Biochemist: How does a small protein hold on to a surface made largely of β-strands, where backbone groups need hydrogen-bond partners and greasy side chains lie among charged ones? That is the problem posed by this site on the bacterial biotin carboxyl carrier protein of acetyl-CoA carboxylase.

The target sequence is: MKIYKVKVNGKVYEVELEAVSESAETIKTEAAPAQAAAPKAAVSGGNAVVKAPIAGKVLSIKVKVGDVVKKGQVVAVIEAMKLENEVPSTEEGTVTEIKANVGAAVNNGDALIVLG

The starting design, a 69-residue minibinder, is: SYHKRTYTAKTEADRKILLAAHMDFMLMIADEFPGEERVMRILREINRYFMLNLMSGEPMTVTYEKYDN

Modelled complex:
């Protein structure tokens, strides 16, 4: 039996794997992210940029110009080290520009999405 | 056996070290259970929450544990 635990700022994830496959879905996660109300923000806020948190290849962009995004909403997926990494937005807002291209390589810190 | 590592990241340099350690741990799990869809789903969920905290730029603490009976 092998057990792996990851605790990120108090939120615990447990991966337990053995021949009994059904128990692996029992993740003791708590602290579902609090949902911020969708902002109907007028334009006059500052612009936020969602940047690549890791270098890799853009597999998909989950939003389009004009979409309203919430904090924590997945806006892109980057493949790095054979893993698909979902990129959440750190801010809420409306997508004003998409800077990333599907299939393109990106570096840590490269702009992906601009919010207004 | 039992292994535990805790990282506290307060600076950009700390966050780079933490990111590398995080991806190494995730790859270790993925390589141990290749082709296991439910494992990949769990790892994606962990990665999403990790990235959200990492991208915030706030101090963070992450603990990695491995139990092998």

Structural biologist: Every structure and outcome here is computed, so the verdicts reflect predicted interfaces rather than measured affinities. In the starting model, the binder's second strand pairs with the target's backbone between M1 and N9. Its two helices cover the neighboring side chains and reach a second target patch around I54 and P88. Each variant is built on the best design so far and compared with it.

Biochemist: What happens with Y49M, in the binder's second helix?

Structural biologist: Predicted affinity falls. The tyrosine lies against the target's V8, K11 and Y13, whereas methionine keeps only Y13. A broad ring probably covers this stretch of strand surface better than a thin, flexible chain. Y49 stays.

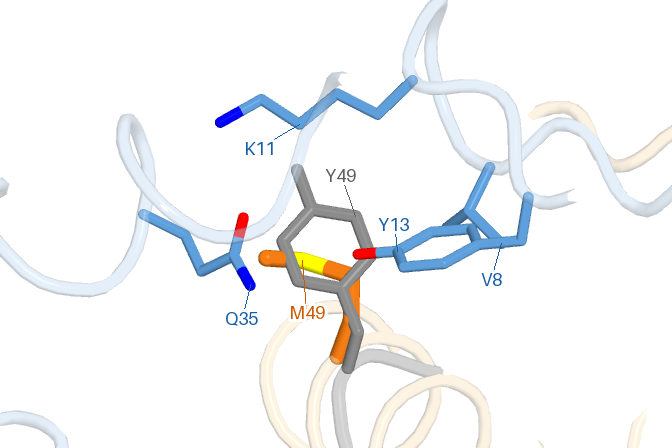
Y49M with target residues V8, K11, Y13 and Q35; in the close-ups, the old side chain is gray, the new one orange and the target's residues blue. Here and below, any dashes link polar atoms that lie close in one sampled model; the text counts only contacts that most of the models share.

Biochemist: And E32Q, in the first helix?

Structural biologist: Predicted binding is about the same. Glutamate forms a salt bridge with the target's K2 and a hydrogen bond to its Y4. Glutamine gives up the charge but hydrogen-bonds to both, which suggests that a neutral polar group can do the job. The edit is not carried forward.

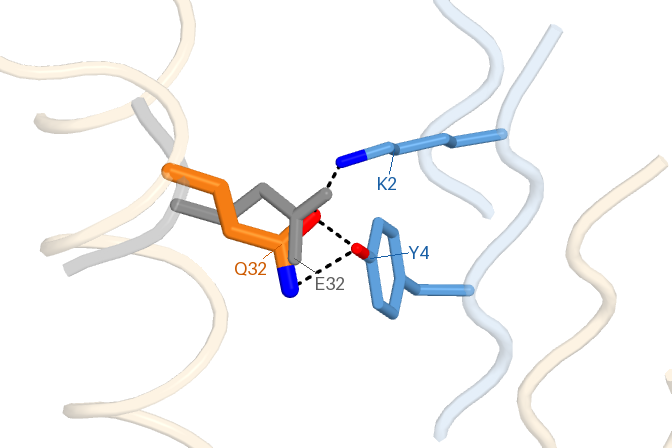
E32Q with the target's K2 and Y4.

Biochemist: How does L52V fare, in the second helix?

Structural biologist: It comes out behind in the prediction. Leucine touches the target's G72 and P88, while the shorter valine reaches only P88. Binder R38 picks up a contact with target E25, but the likely lesson is that position 52 needs reach. Leucine remains.

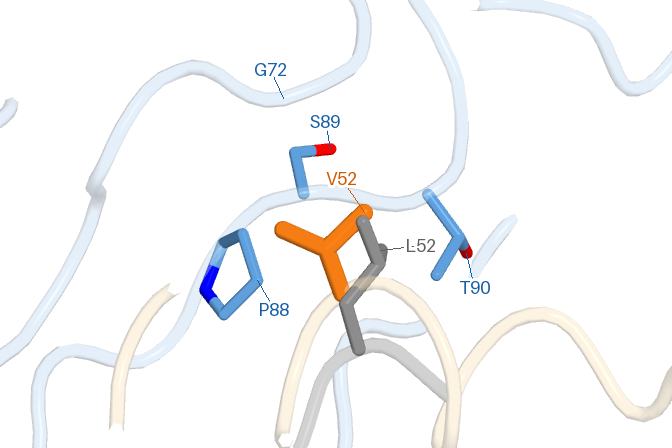
L52V with the target's G72, P88, S89 and T90.

Biochemist: What about T61A, on the second strand?

Structural biologist: The prediction is essentially unchanged. This position hydrogen-bonds to the target's N9 through its backbone, which alanine does just as threonine did. The threonine side chain therefore seems to add little here, though the starting design remains the best design so far.

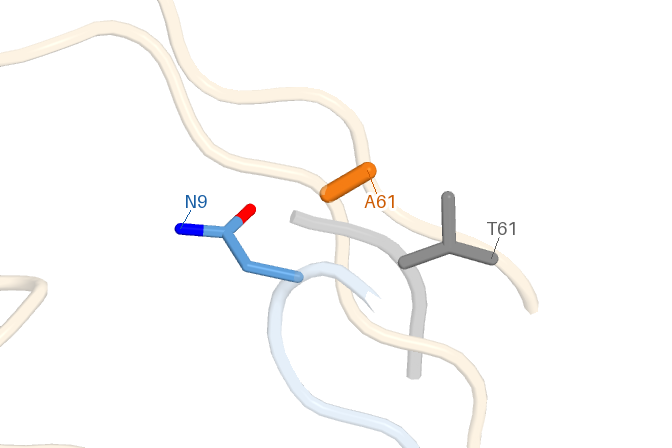
T61A with the target's N9.

Biochemist: What does F25I do in the first helix?

Structural biologist: It is expected to hurt. Phenylalanine rests against the target's Y4 and V6, but isoleucine makes no lasting contact with the target. Both are hydrophobic, so the ring's length and flat shape probably matter. Binder K66 also ends up near target K2, an unfavorable pairing of positive charges. F25 is retained.

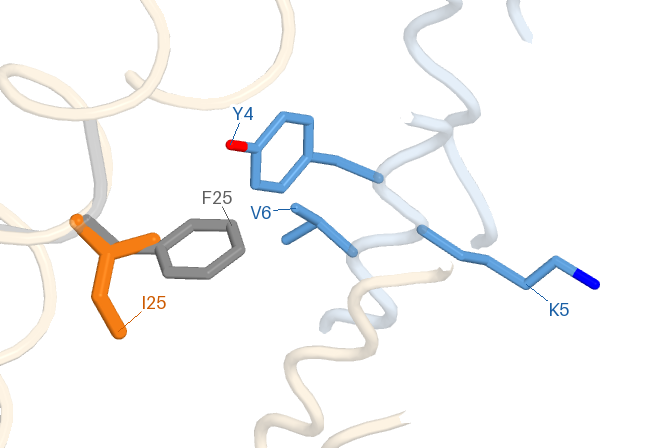
F25I with the target's Y4, K5 and V6.

Biochemist: Suppose D24W and I29M go into the first helix together?

Structural biologist: Predicted affinity rises, and this becomes the best design so far, with both edits carried forward. The contacts offer no clear reason. D24 only grazed the target's M81, W24 has no consistent partner, and M29 touches target Y4 as isoleucine did.

Elsewhere, binder R38 and L52 gain contacts with target E25 and T90, while binder F25 and M51 lose theirs with target Y4 and I54. Binder K66 also approaches the like-charged target K2. Neither edit appears alone, so neither can take the credit.

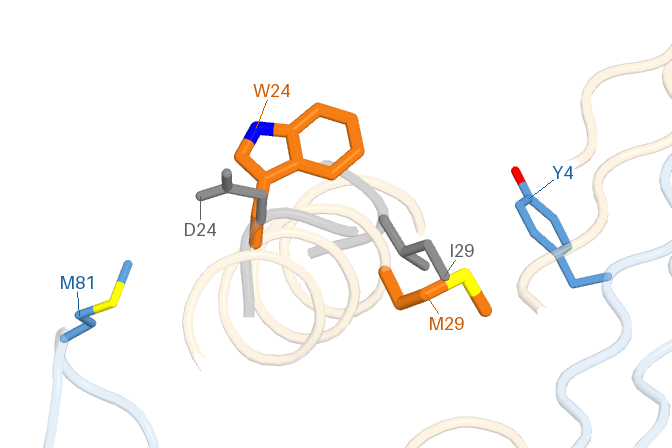
D24W and I29M with the target's Y4 and M81.

Biochemist: On that new background, what is the effect of R38T, in the second helix?

Structural biologist: Predicted binding is weaker. Arginine hydrogen-bonds to the backbone of the target's E25 and lies along E25 and I27. Threonine only brushes target T26 and I27, presumably because it is too short to deliver a hydrogen-bond donor that far. R38 stays.

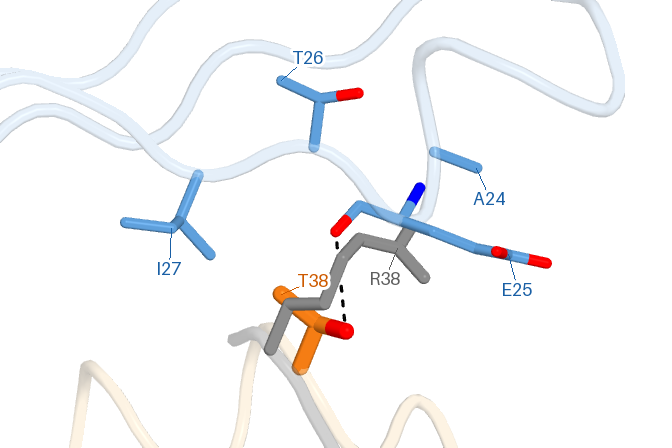
R38T with the target's A24, E25, T26 and I27.

Biochemist: Back at position 49, how does Y49V do?

Structural biologist: It comes out far behind in the prediction. Valine still touches the target's V8 and Y13 but loses K11, and binder E45 gains a contact with Y13. Both replacements for tyrosine lose K11, consistent with a need for the large ring. Valine also suits helices poorly, which might add to the cost, although the contacts alone don't explain so large a drop. Tyrosine is kept.

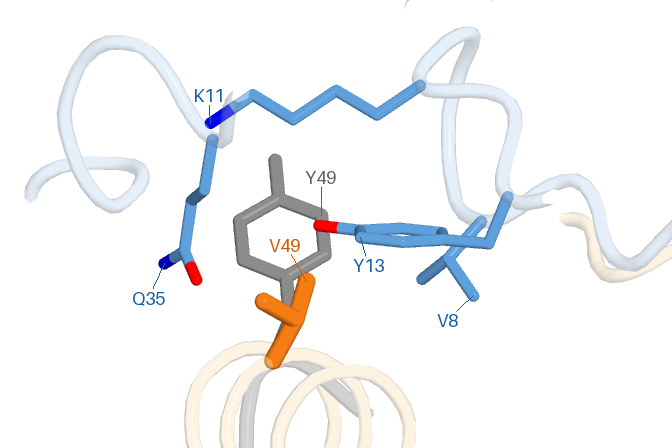
Y49V with the target's V8, K11, Y13 and Q35.

Biochemist: And M60Y, on the second strand?

Structural biologist: Predicted affinity falls sharply. Methionine makes only glancing contact with the target's V8 and N9, and with tyrosine the model cannot place the binder reliably. There are thus no trustworthy new contacts to interpret. A rigid ring might disturb the binder's own packing or its strand pairing, but that is conjecture. M60 remains.

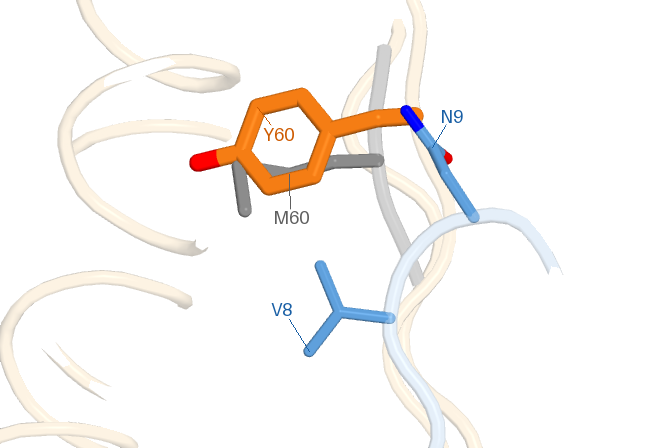
M60Y with the target's V8 and N9.

Biochemist: What comes of L19Y, in the first helix?

Structural biologist: It is expected to hurt badly. Leucine sits against I54 in a target loop, a simple meeting of aliphatic side chains. With tyrosine, the position of the binder on the target becomes uncertain. The larger, hydroxyl-bearing ring may not fit there, though no dependable structure shows a clash. L19 is retained.

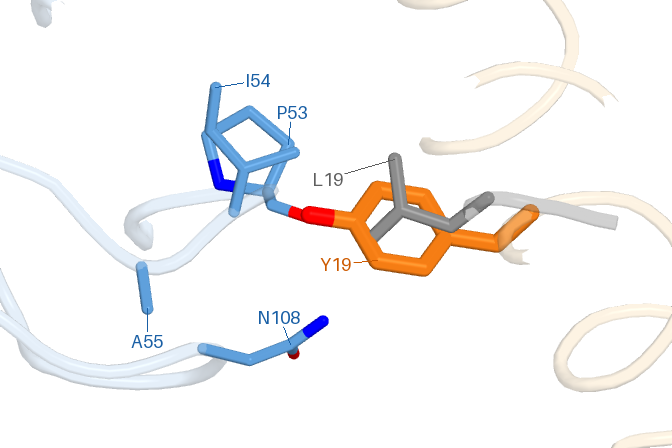
L19Y with the target's P53, I54, A55 and N108.

Biochemist: How about E32I combined with N69G, at the binder's C-terminus?

Structural biologist: Predicted binding is much weaker, and both edits are dropped. Isoleucine loses the salt bridge to the target's K2 and the hydrogen bond to Y4, which it now scarcely reaches. G69 preserves the backbone hydrogen bond with target M1. Among other shifts, binder M29 gains target V15 and binder R38 loses its packing against target E25.

Since glutamine was tolerated at 32, losing polar bonding is a likelier cause than losing charge alone. Glycine could also loosen the chain end, and this variant cannot separate the two effects.

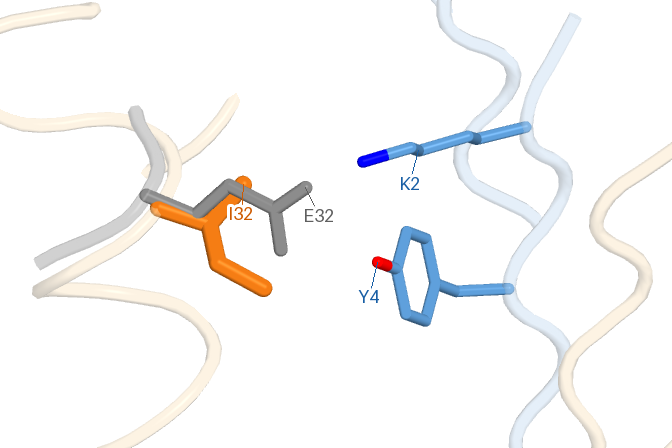
E32I with the target's K2 and Y4.

Biochemist: What about K10S, in a binder loop, together with L52A?

Structural biologist: The pair comes out behind in the prediction and is set aside. Neither lysine nor serine at 10 engages the target consistently. Alanine at 52 gives up leucine's contacts with target G72, P88 and T90. Binder R48 also loses its salt bridge to target E86, and M51 its contact with P88, while binder H22 and M26 gain contacts around target M81. The result agrees with L52V in suggesting a need for reach, though K10S may contribute.

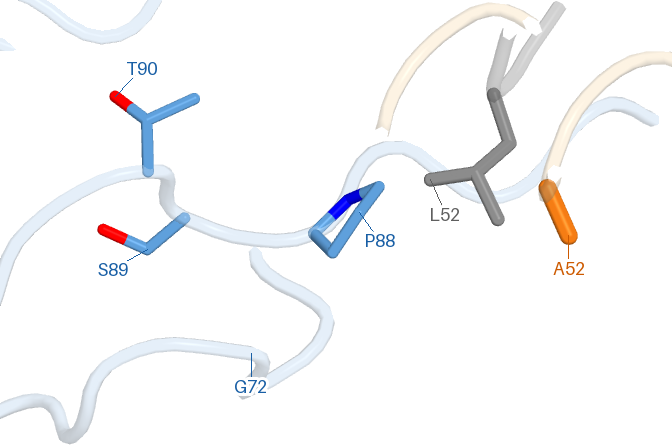
L52A with the target's G72, P88, S89 and T90.

Biochemist: And E32D with N53Q, the latter in the second helix?

Structural biologist: Predicted affinity holds about level. Aspartate keeps the salt bridge to the target's K2 and the hydrogen bond to Y4. Glutamine, like asparagine, touches target V8 and hydrogen-bonds to N9. The binder's M29 and F33 gain target V15, and its F25 regains Y4, but its Y49 loses Y13. Each edit preserves its polar group, which plausibly explains the tolerance. Neither is adopted.

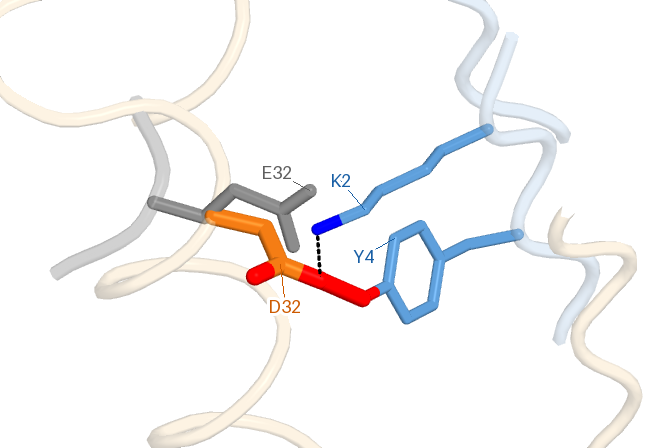
E32D with the target's K2 and Y4.

Biochemist: What happens when F25Y is paired with T63W, on the second strand?

Structural biologist: Together they are expected to hurt. Y25 loses phenylalanine's contact with the target's V6, and W63 no longer makes the backbone hydrogen bond with target K7. Binder Y49, L52 and E65 also lose contacts with target Y13, T90 and K5, respectively. The spread of losses suggests that the binder sits differently, but either edit could be responsible. Both are discarded.

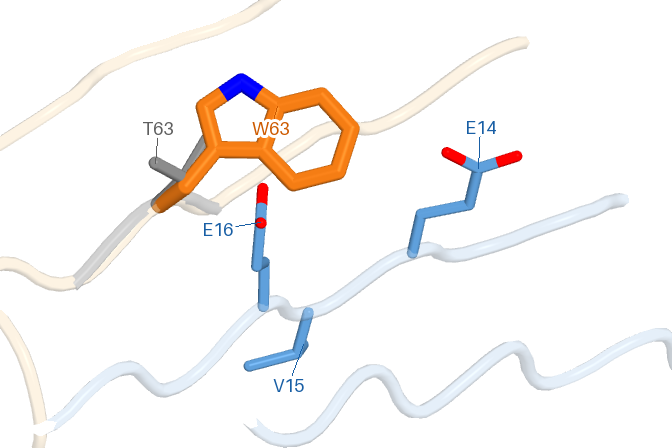
T63W with the target's E14, V15 and E16, with the old binder laid onto the new pose.

Biochemist: How do R44K, in the second helix, and Y67H, on the second strand, fare together?

Structural biologist: Predicted affinity drops, so neither is kept. Lysine at 44, like arginine, hardly meets the target's E86. Histidine at 67 keeps the backbone hydrogen bond with target I3 but loses tyrosine's side-chain contact with it. The smaller, more polar ring may cover isoleucine less well, although an effect of R44K can't be excluded.

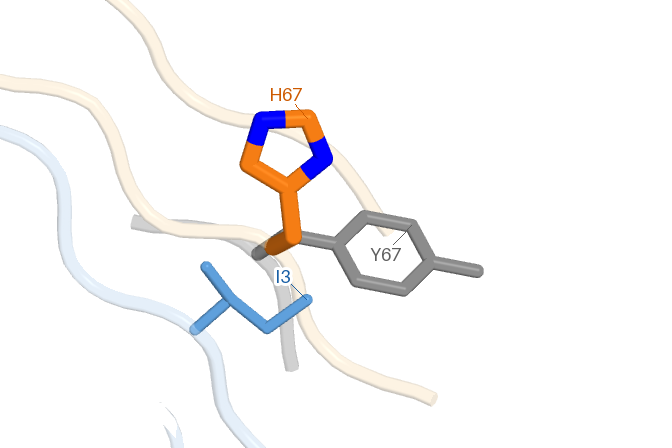
Y67H with the target's I3.

Biochemist: What does I46M do, in the second helix?

Structural biologist: It comes out far ahead in the prediction and is carried forward. Isoleucine touches the target's V6 and Y13; methionine keeps both and reaches V8 as well. Binder F25 also regains target Y4, and binder V39 gains target V15. The longer, unbranched chain probably fills this hydrophobic space more fully and lets its neighbors settle against the strands.

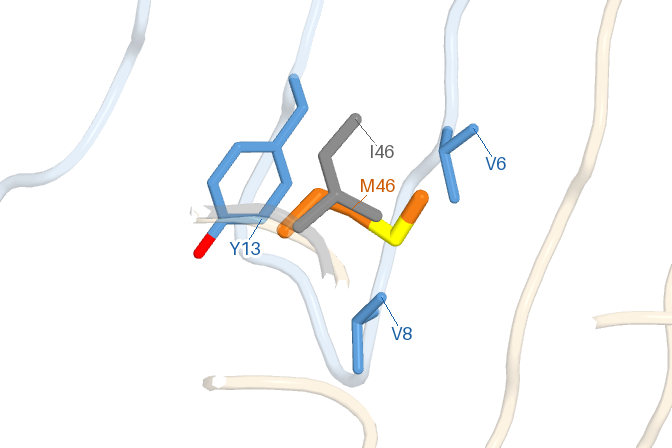
I46M with the target's V6, V8 and Y13.

Biochemist: Which design is the best overall?

Structural biologist: The one carrying D24W, I29M and I46M. Its predicted binding is much stronger than the starting design's, and its interface is modelled with confidence.

Its sequence is: SYHKRTYTAKTEADRKILLAAHMWFMLMMADEFPGEERVMRILREMNRYFMLNLMSGEPMTVTYEKYDN

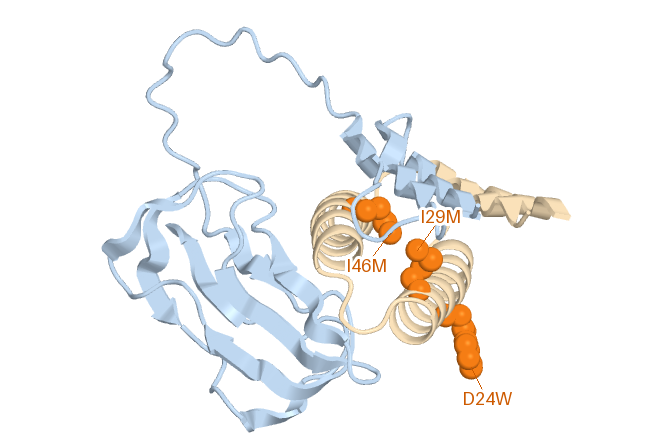
The whole final complex, with the target in pale blue, the binder in pale orange and the side chains that differ from the start as orange spheres.

Biochemist: So what does this target want from a binder?

Structural biologist: The predictions favor a strand that pairs with the target's backbone from M1 to N9, backed by helices that cover the hydrophobic face formed by target Y4, V6, V8 and Y13. On the binder, that means phenylalanine at 25, a long, flexible methionine at 46 and tyrosine at 49. At the second patch, they favor leucine at 19 against target I54 and leucine at 52 against target P88, with binder M51 and M55 alongside in the model.

Around these, they favor arginine at 38 and a hydrogen-bonding side chain at 32, charged or neutral, facing target K2 and Y4. W24 and M29 are supported only as a pair. They disfavor smaller side chains at 25, 38, 49 and 52 and tyrosine at 19 or 60. With less certainty, because the edits came in pairs, they also argue against a nonpolar residue at 32, tryptophan at 63 and histidine at 67.